# Nanobody mutations against a UPF0033 domain-containing protein

Target, a UPF0033 domain-containing protein from Chloroflexota: MDRRQSDRTYQLIGCPDFLSHRKGIPMALKQLDVRGEICPYPMMKTVQALKKLSPADQGLEVITDHAPALETIPTQAARLGYQATIEETGSPEWRITLTRS

Starting nanobody binder, numbered sequentially rather than by an antibody scheme: QVQLVESGGGLVQAGGSLRLSCTASGRTSSILDMAWFRQAPGKERDRVSAIIWSVGETWYHDSVKGRFTISRDNAKNTVYLQMNSLKPEDTAVYYCAAARLFFAETESEFDYWGQGTQVTVSS

This is the structural model for those sequences.
Amino acid sequence: MDRRQSDRTYQLIGCPDFLSHRKGIPMALKQLDVRGEICPYPMMKTVQALKKLSPADQGLEVITDHAPALETIPTQAARLGYQATIEETGSPEWRITLTRS
Amino acid sequence: QVQLVESGGGLVQAGGSLRLSCTASGRTSSILDMAWFRQAPGKERDRVSAIIWSVGETWYHDSVKGRFTISRDNAKNTVYLQMNSLKPEDTAVYYCAAARLFFAETESEFDYWGQGTQVTVSS
Repeated sequence: MDRRQSDRTYQLIGCPDFLSHRKGIPMALKQLDVRGEICPYPMMKTVQALKKLSPADQGLEVITDHAPALETIPTQAARLGYQATIEETGSPEWRITLTRS
Repeated sequence: QVQLVESGGGLVQAGGSLRLSCTASGRTSSILDMAWFRQAPGKERDRVSAIIWSVGETWYHDSVKGRFTISRDNAKNTVYLQMNSLKPEDTAVYYCAAARLFFAETESEFDYWGQGTQVTVSS
């Protein structure tokens, strides 16, 4: 049944075939999926992830379907020295890209 | 903005207990984290314990684990630090601090500070 079981080949951070693989992305961005989360968890989990980044990490991509996160995540990230860009990827779904200022 | 007032400090014998309180007033809805710091004479101010206001997740410095308990009363905008099995090395001025940032750790990440309350543990 489950064609989703190709997930074992699903991109993982640290494998050569990941979307976050350095050759395919100019910057090394970690990814965080917080879809289905509501206040305060998208913002809280984002800050937690940003604080765990190493100096070699360039930033974080956050996937959310919670519209208030579009205001709260950039505000928190700015405190930690990150700039945000927001791309709508669905309705409702956004990608918030946080990169070092 | 936000004012923090500590209470509950004092003199206690080693092995004794004290409970510190910190009441927040003003624009308290902006507070995401609260913490207790302490500073002994001639030492840096160190974070003792912290709590994420909205979810109640806690953190403790290793030197106080098992002896100190941080808790909150959201209705009173108050955070408590229950200090049991006190030792002379716990003697310090204890400061309540609040942050508009989740997982605040360093002094610079805390936006609001109380004036401190003295805790003295005699042997």

All structures and binding outcomes here are computed predictions, not measurements.

## Trial 1: Arg100 to His, Leu101 to Val

True or false: these mutations in the binder's CDR3 loop boost predicted affinity.

Result: False; it falls. Originally, Arg100 makes a backbone hydrogen bond with target Gln76, and Leu101 lies against target Val47, Arg79 and Leu80. The variant cannot be placed reliably, so contacts offer no explanation.

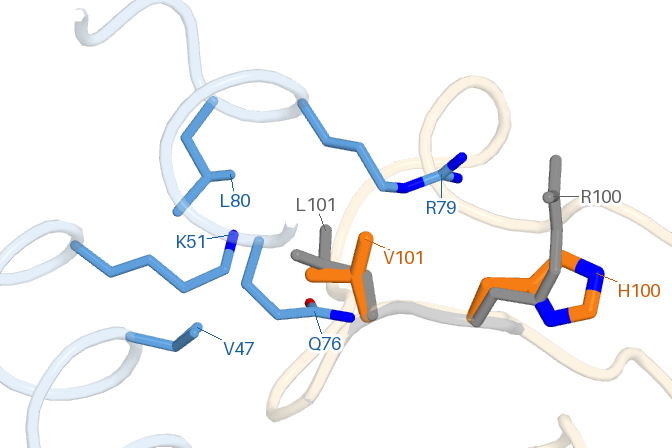
Arg100 to His and Leu101 to Val near target Val47, Gln76, Arg79 and Leu80, with old side chains gray, new ones orange and target residues blue. In every panel, a dashed line is a polar contact in that particular model; a bond that most other predictions lack is treated as absent in the text.

## Trial 2: Arg100 to Met, Phe102 to Val

Is this CDR3 variant predicted to bind better or worse than the starting design?

Result: Better; it becomes the working design. Neutral methionine removes a positive charge beside target Arg79, probably easing repulsion. Valine gives up target Pro40 and Met43 but retains Met44 and Val47. Both positions keep their backbone bonds to Gln76, and either mutation could explain the gain.

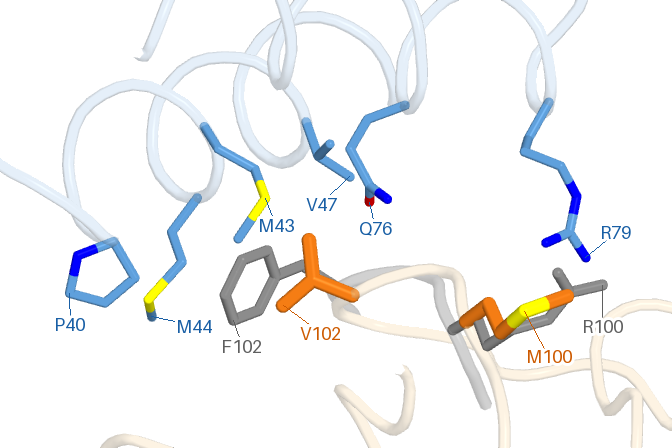
Arg100 to Met and Phe102 to Val near target Met44, Val47, Gln76 and Arg79.

## Trial 3: Leu101 to Val, Phe103 to Leu

Would these CDR3 mutations make the binder better?

Result: Probably not; it looks far worse. Position 101 loses target Leu80, position 103 loses target Met44, and binder Glu105 loses its salt bridge to target Lys51. Shrinking both side chains may leave too little nonpolar surface covered.

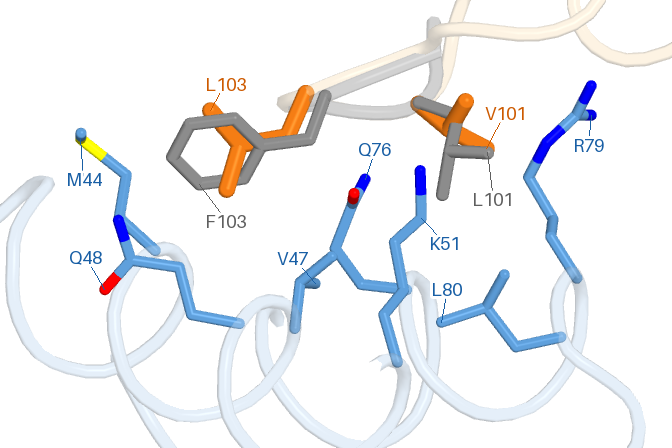
Leu101 to Val and Phe103 to Leu near target Met44, Val47, Arg79 and Leu80.

## Trial 4: Leu32 to Phe, Asp111 to Gly

Does this pair improve predicted binding?

Result: No, it makes it worse. In CDR1, either residue at 32 touches target Met43. In CDR3, glycine removes Asp111's salt bridge to target Arg79, the likelier cause.

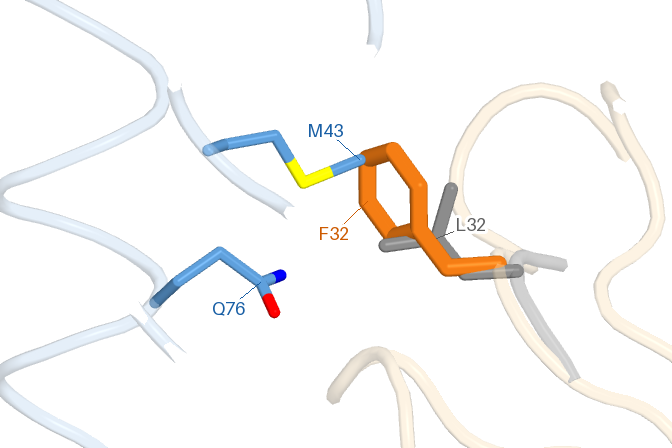
Leu32 to Phe near target Met43 and Gln76.

## Trial 5: Ser54 to Asp, Glu105 to Tyr

True or false: these mutations raise predicted affinity.

Result: False; it drops sharply, and no reliable complex emerges. Ser54 in CDR2 only grazes target Pro40, while Glu105 in CDR3 pairs with target Lys51. Placing a charge beside nonpolar proline and removing a salt bridge could each hurt.

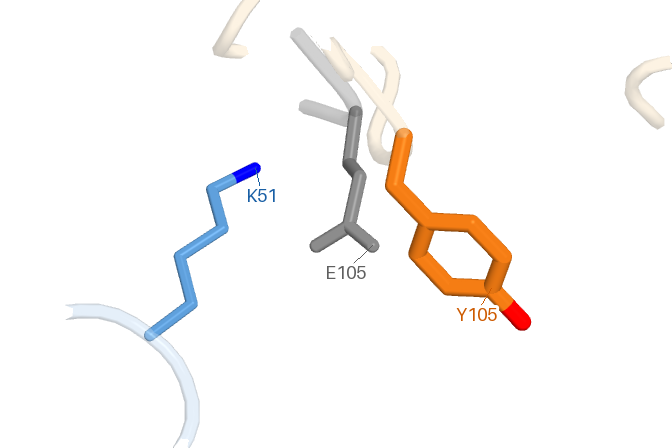
Glu105 to Tyr near target Lys51.

## Trial 6: Asp111 to Trp

Before ordering this variant, should you expect better or worse binding than the working design's?

Result: Much worse, by prediction. Bulky, neutral tryptophan cannot replace the salt bridge to target Arg79. With the binder's placement uncertain, lost charge and crowding cannot be told apart.

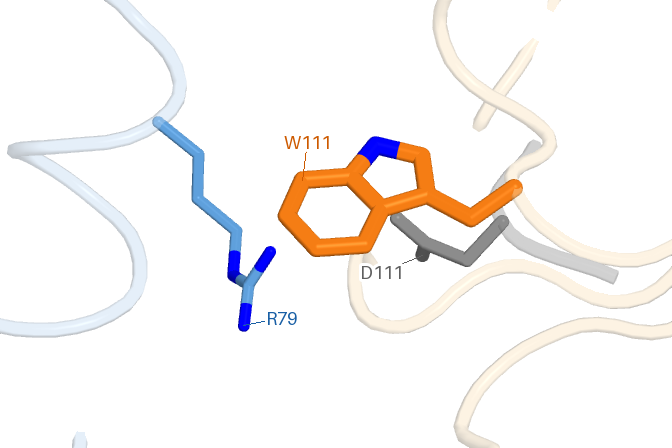
Asp111 to Trp near target Arg79.

## Trial 7: Val102 to Ile, Ala104 to Pro

Would these CDR3 mutations help?

Result: Probably not; predicted binding is far weaker. Isoleucine keeps valine's contacts and leans on target Gln76, while proline, like alanine, only brushes target Lys51. Elsewhere, binder Val55 loses target Met44 and binder Phe103 loses target Val47. Rigid proline or larger isoleucine may shift the loop.

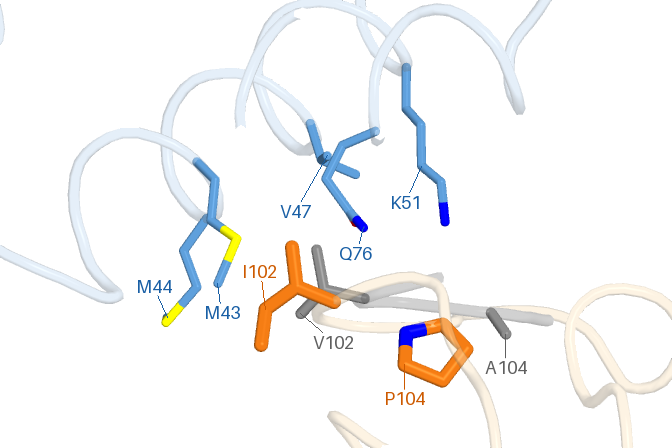
Val102 to Ile and Ala104 to Pro near target Met44, Val47, Lys51 and Gln76.

## Trial 8: Met100 to Asp, Leu101 to Glu

Do these acidic CDR3 residues improve predicted binding?

Result: No, they make it far worse. Asp100 retains the backbone bond to target Gln76, and Glu101 gains salt bridges to target Lys51 and Arg79. However, position 101 loses target Leu80, and binder Glu105 loses its Lys51 bridge. The new charge pairs apparently cannot repay these losses.

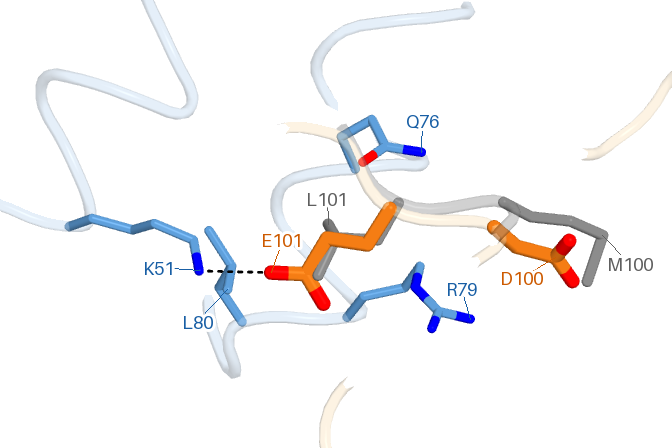
Met100 to Asp and Leu101 to Glu near target Lys51, Gln76, Arg79 and Leu80.

## Trial 9: Phe103 to Ile

True or false: this mutation boosts predicted affinity.

Result: True, and it is carried forward. Isoleucine gives up target Val47 but keeps Met44, Gln48 and the backbone bond to Lys51. Binder Met100, Leu101 and Val102 now reach target Arg79, Val47 and Met43, respectively, suggesting that the smaller side chain lets its neighbors settle closer.

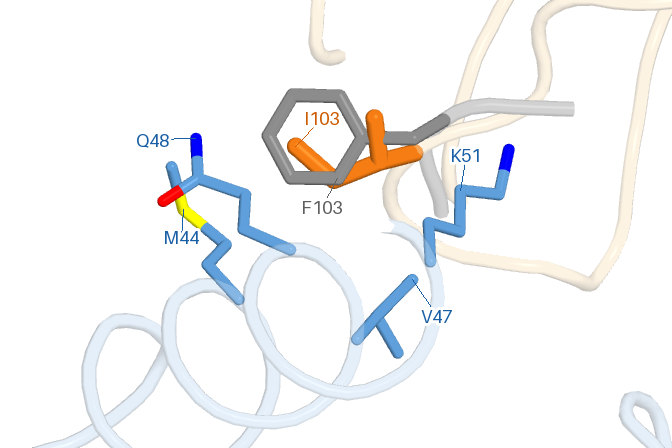
Phe103 to Ile near target Met44, Val47, Gln48 and Lys51.

## Trial 10: Ser54 to Leu

Is this CDR2 variant expected to bind better or worse than the working design?

Result: Better, so it becomes the working design. Where serine hardly reaches target Pro40, leucine rests against the ring, probably burying more nonpolar surface.

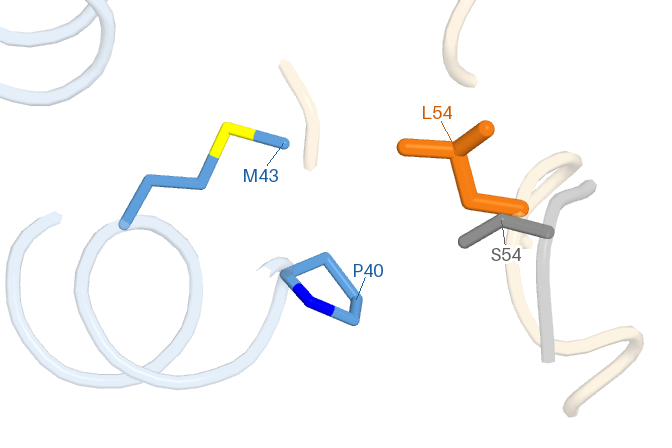
Ser54 to Leu near target Pro40 and Met43.

## Trial 11: Val102 to Ser

Would serine here make a better binder?

Result: Probably not; it looks much worse. Serine keeps target Met43 and the backbone bond to Gln76 but loses Met44 and Val47. It seems too small and polar for this hydrophobic patch.

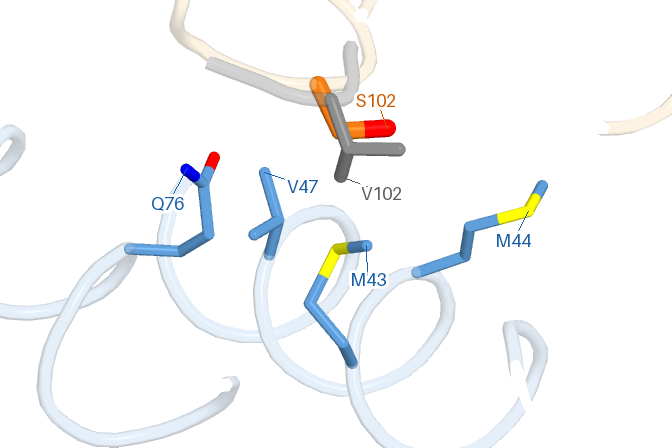
Val102 to Ser near target Met43, Met44, Val47 and Gln76.

## Trial 12: Leu101 to Thr

Does this mutation improve predicted binding?

Result: No, it weakens it greatly. Threonine hydrogen-bonds to target Arg79 but surrenders leucine's nonpolar contacts with Val47, Arg79 and Leu80. Leucine's reach and hydrophobicity appear to be worth more.

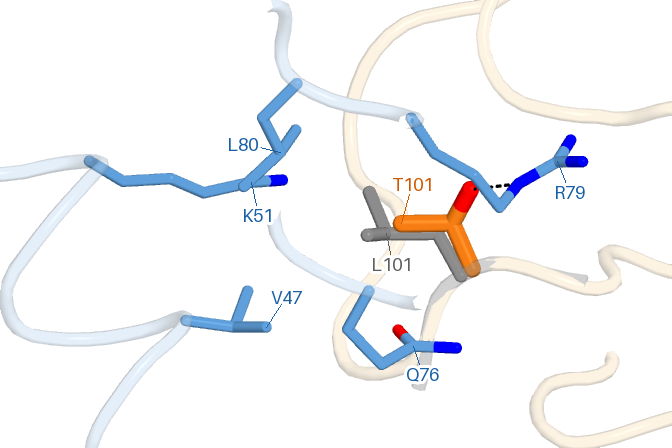
Leu101 to Thr near target Val47, Arg79 and Leu80.

## Trial 13: Leu54 to Ile, Val102 to Tyr

True or false: these mutations increase predicted affinity.

Result: False; it falls steeply. Ile54 only skims target Pro40. Tyr102 reaches Pro40 but loses target Val47, as does binder Leu101, and binder Met100 slips off target Arg79. The large ring may displace CDR3, though either mutation could contribute.

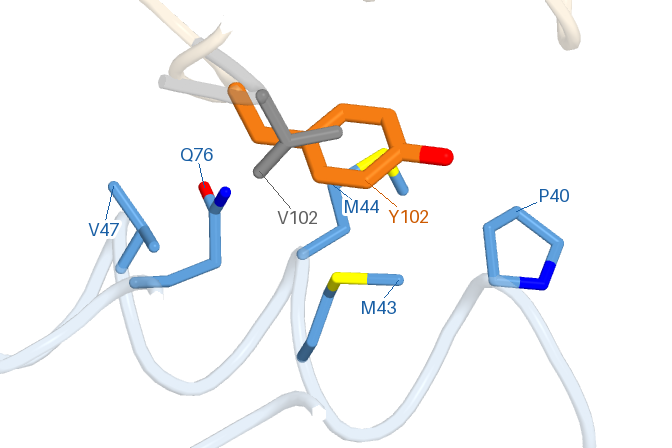
Val102 to Tyr near target Pro40, Met43, Met44 and Val47.

## Trial 14: Met100 to Asp

Should this variant bind better or worse than the working design?

Result: Worse, by prediction. The backbone bond to target Gln76 survives, but aspartate loses methionine's contact with target Arg79 and forms no salt bridge in return. A nearby opposite charge does not guarantee a partner.

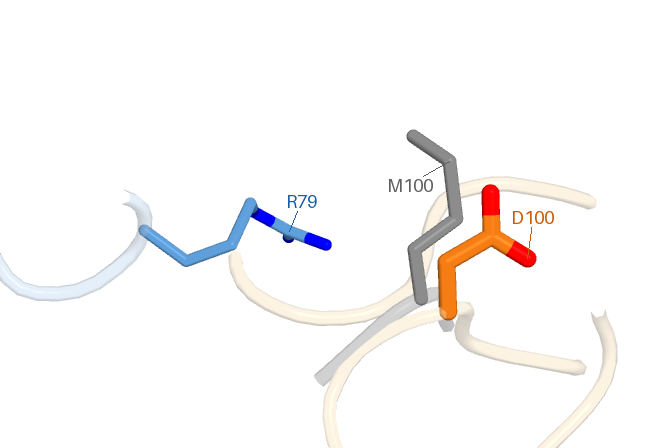
Met100 to Asp near target Arg79.

## Trial 15: Leu32 to Phe

Would this mutation alone make the binder better?

Result: Probably not; predicted binding is about level, and Leu32 stays. Phenylalanine meets target Met43 more fully, to no evident benefit. Although the background differs, this points toward Asp111 to Gly as the cause of trial 4's decline.

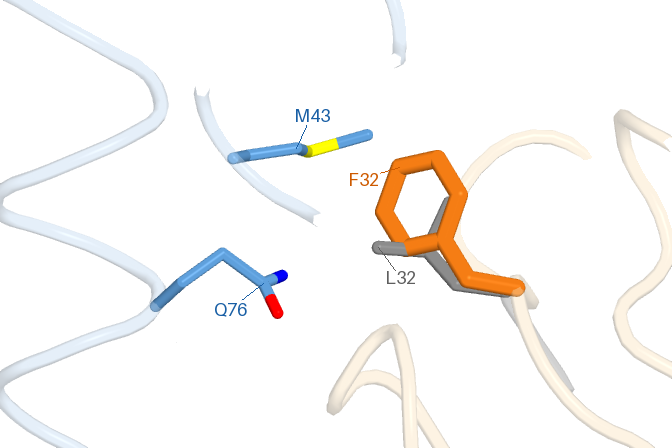
Leu32 to Phe near target Met43 and Gln76.

## Trial 16: Glu109 to Leu, Asp111 to Ser

Does this CDR3 pair improve predicted binding?

Result: No, it makes it far worse, leaving no dependable binding position. Neutral residues replace Glu109's salt bridge to target Lys51 and Asp111's to target Arg79. Lost charge pairing is the likely reason, though the two effects are not separated.

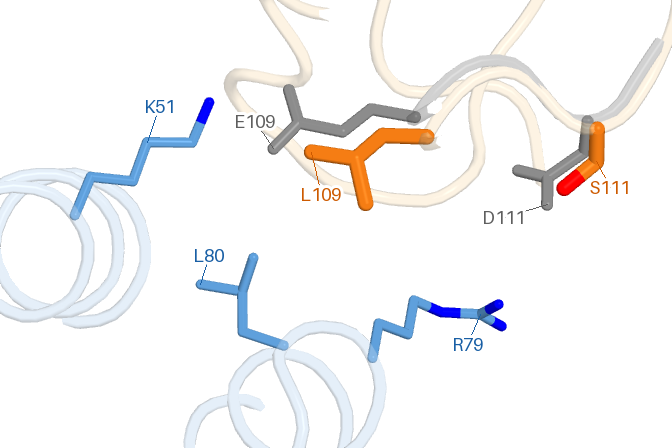
Glu109 to Leu and Asp111 to Ser near target Lys51, Arg79 and Leu80.

## Trial 17: Val102 to Phe

True or false: restoring this phenylalanine boosts predicted affinity.

Result: False; it drops substantially. The ring reaches target Pro40 while keeping Met43, Met44 and Val47, but binder Val55 loses Met44 and binder Met100 loses target Arg79. The extra bulk probably pushes other binder residues away.

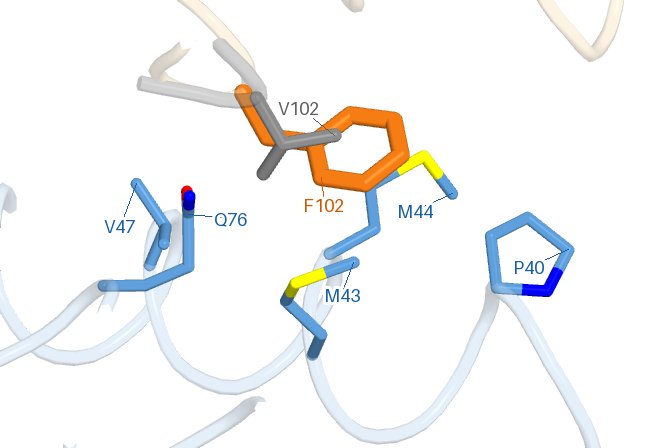
Val102 to Phe near target Pro40, Met43, Met44 and Val47.

## What this target wants from a binder

The best design comes from trial 10 and combines Ser54 to Leu, Arg100 to Met, Phe102 to Val and Phe103 to Ile. It is predicted to bind far better than the start, with a confidently modelled interface.

Final sequence: QVQLVESGGGLVQAGGSLRLSCTASGRTSSILDMAWFRQAPGKERDRVSAIIWLVGETWYHDSVKGRFTISRDNAKNTVYLQMNSLKPEDTAVYYCAAAMLVIAETESEFDYWGQGTQVTVSS

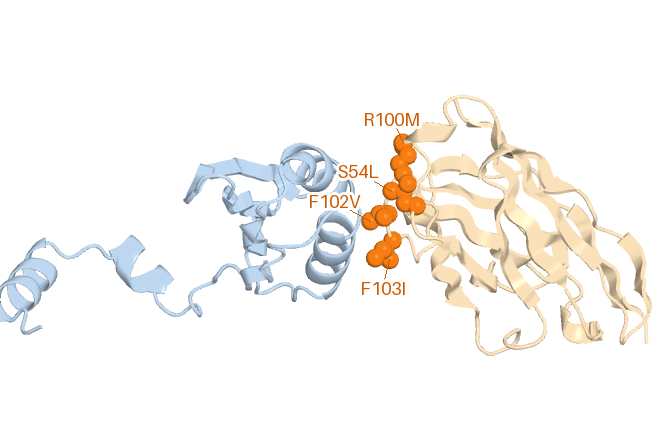
The final complex, with the target pale blue, the binder pale orange and side chains that differ from the start as orange spheres.

The predictions favor nonaromatic, hydrophobic CDR3 side chains against the target's helices: Met100 along target Arg79, Leu101 against Val47, Arg79 and Leu80, Val102 on Met43, Met44 and Val47, and Ile103 against Met44 and Gln48. This stretch also makes backbone hydrogen bonds with target Gln76 and Lys51. In CDR2, Leu54 and Val55 cover target Pro40.

Around this core, the predictions favor keeping binder Glu105 and Glu109 paired with target Lys51, and binder Asp111 with target Arg79. Every variant replacing one of these acids fares worse, though only Asp111 is changed alone.

They disfavor aspartate at binder position 100, shorter or polar residues at 101, and both serine and aromatic rings at 102. A new contact seems to help only when the surrounding fit survives.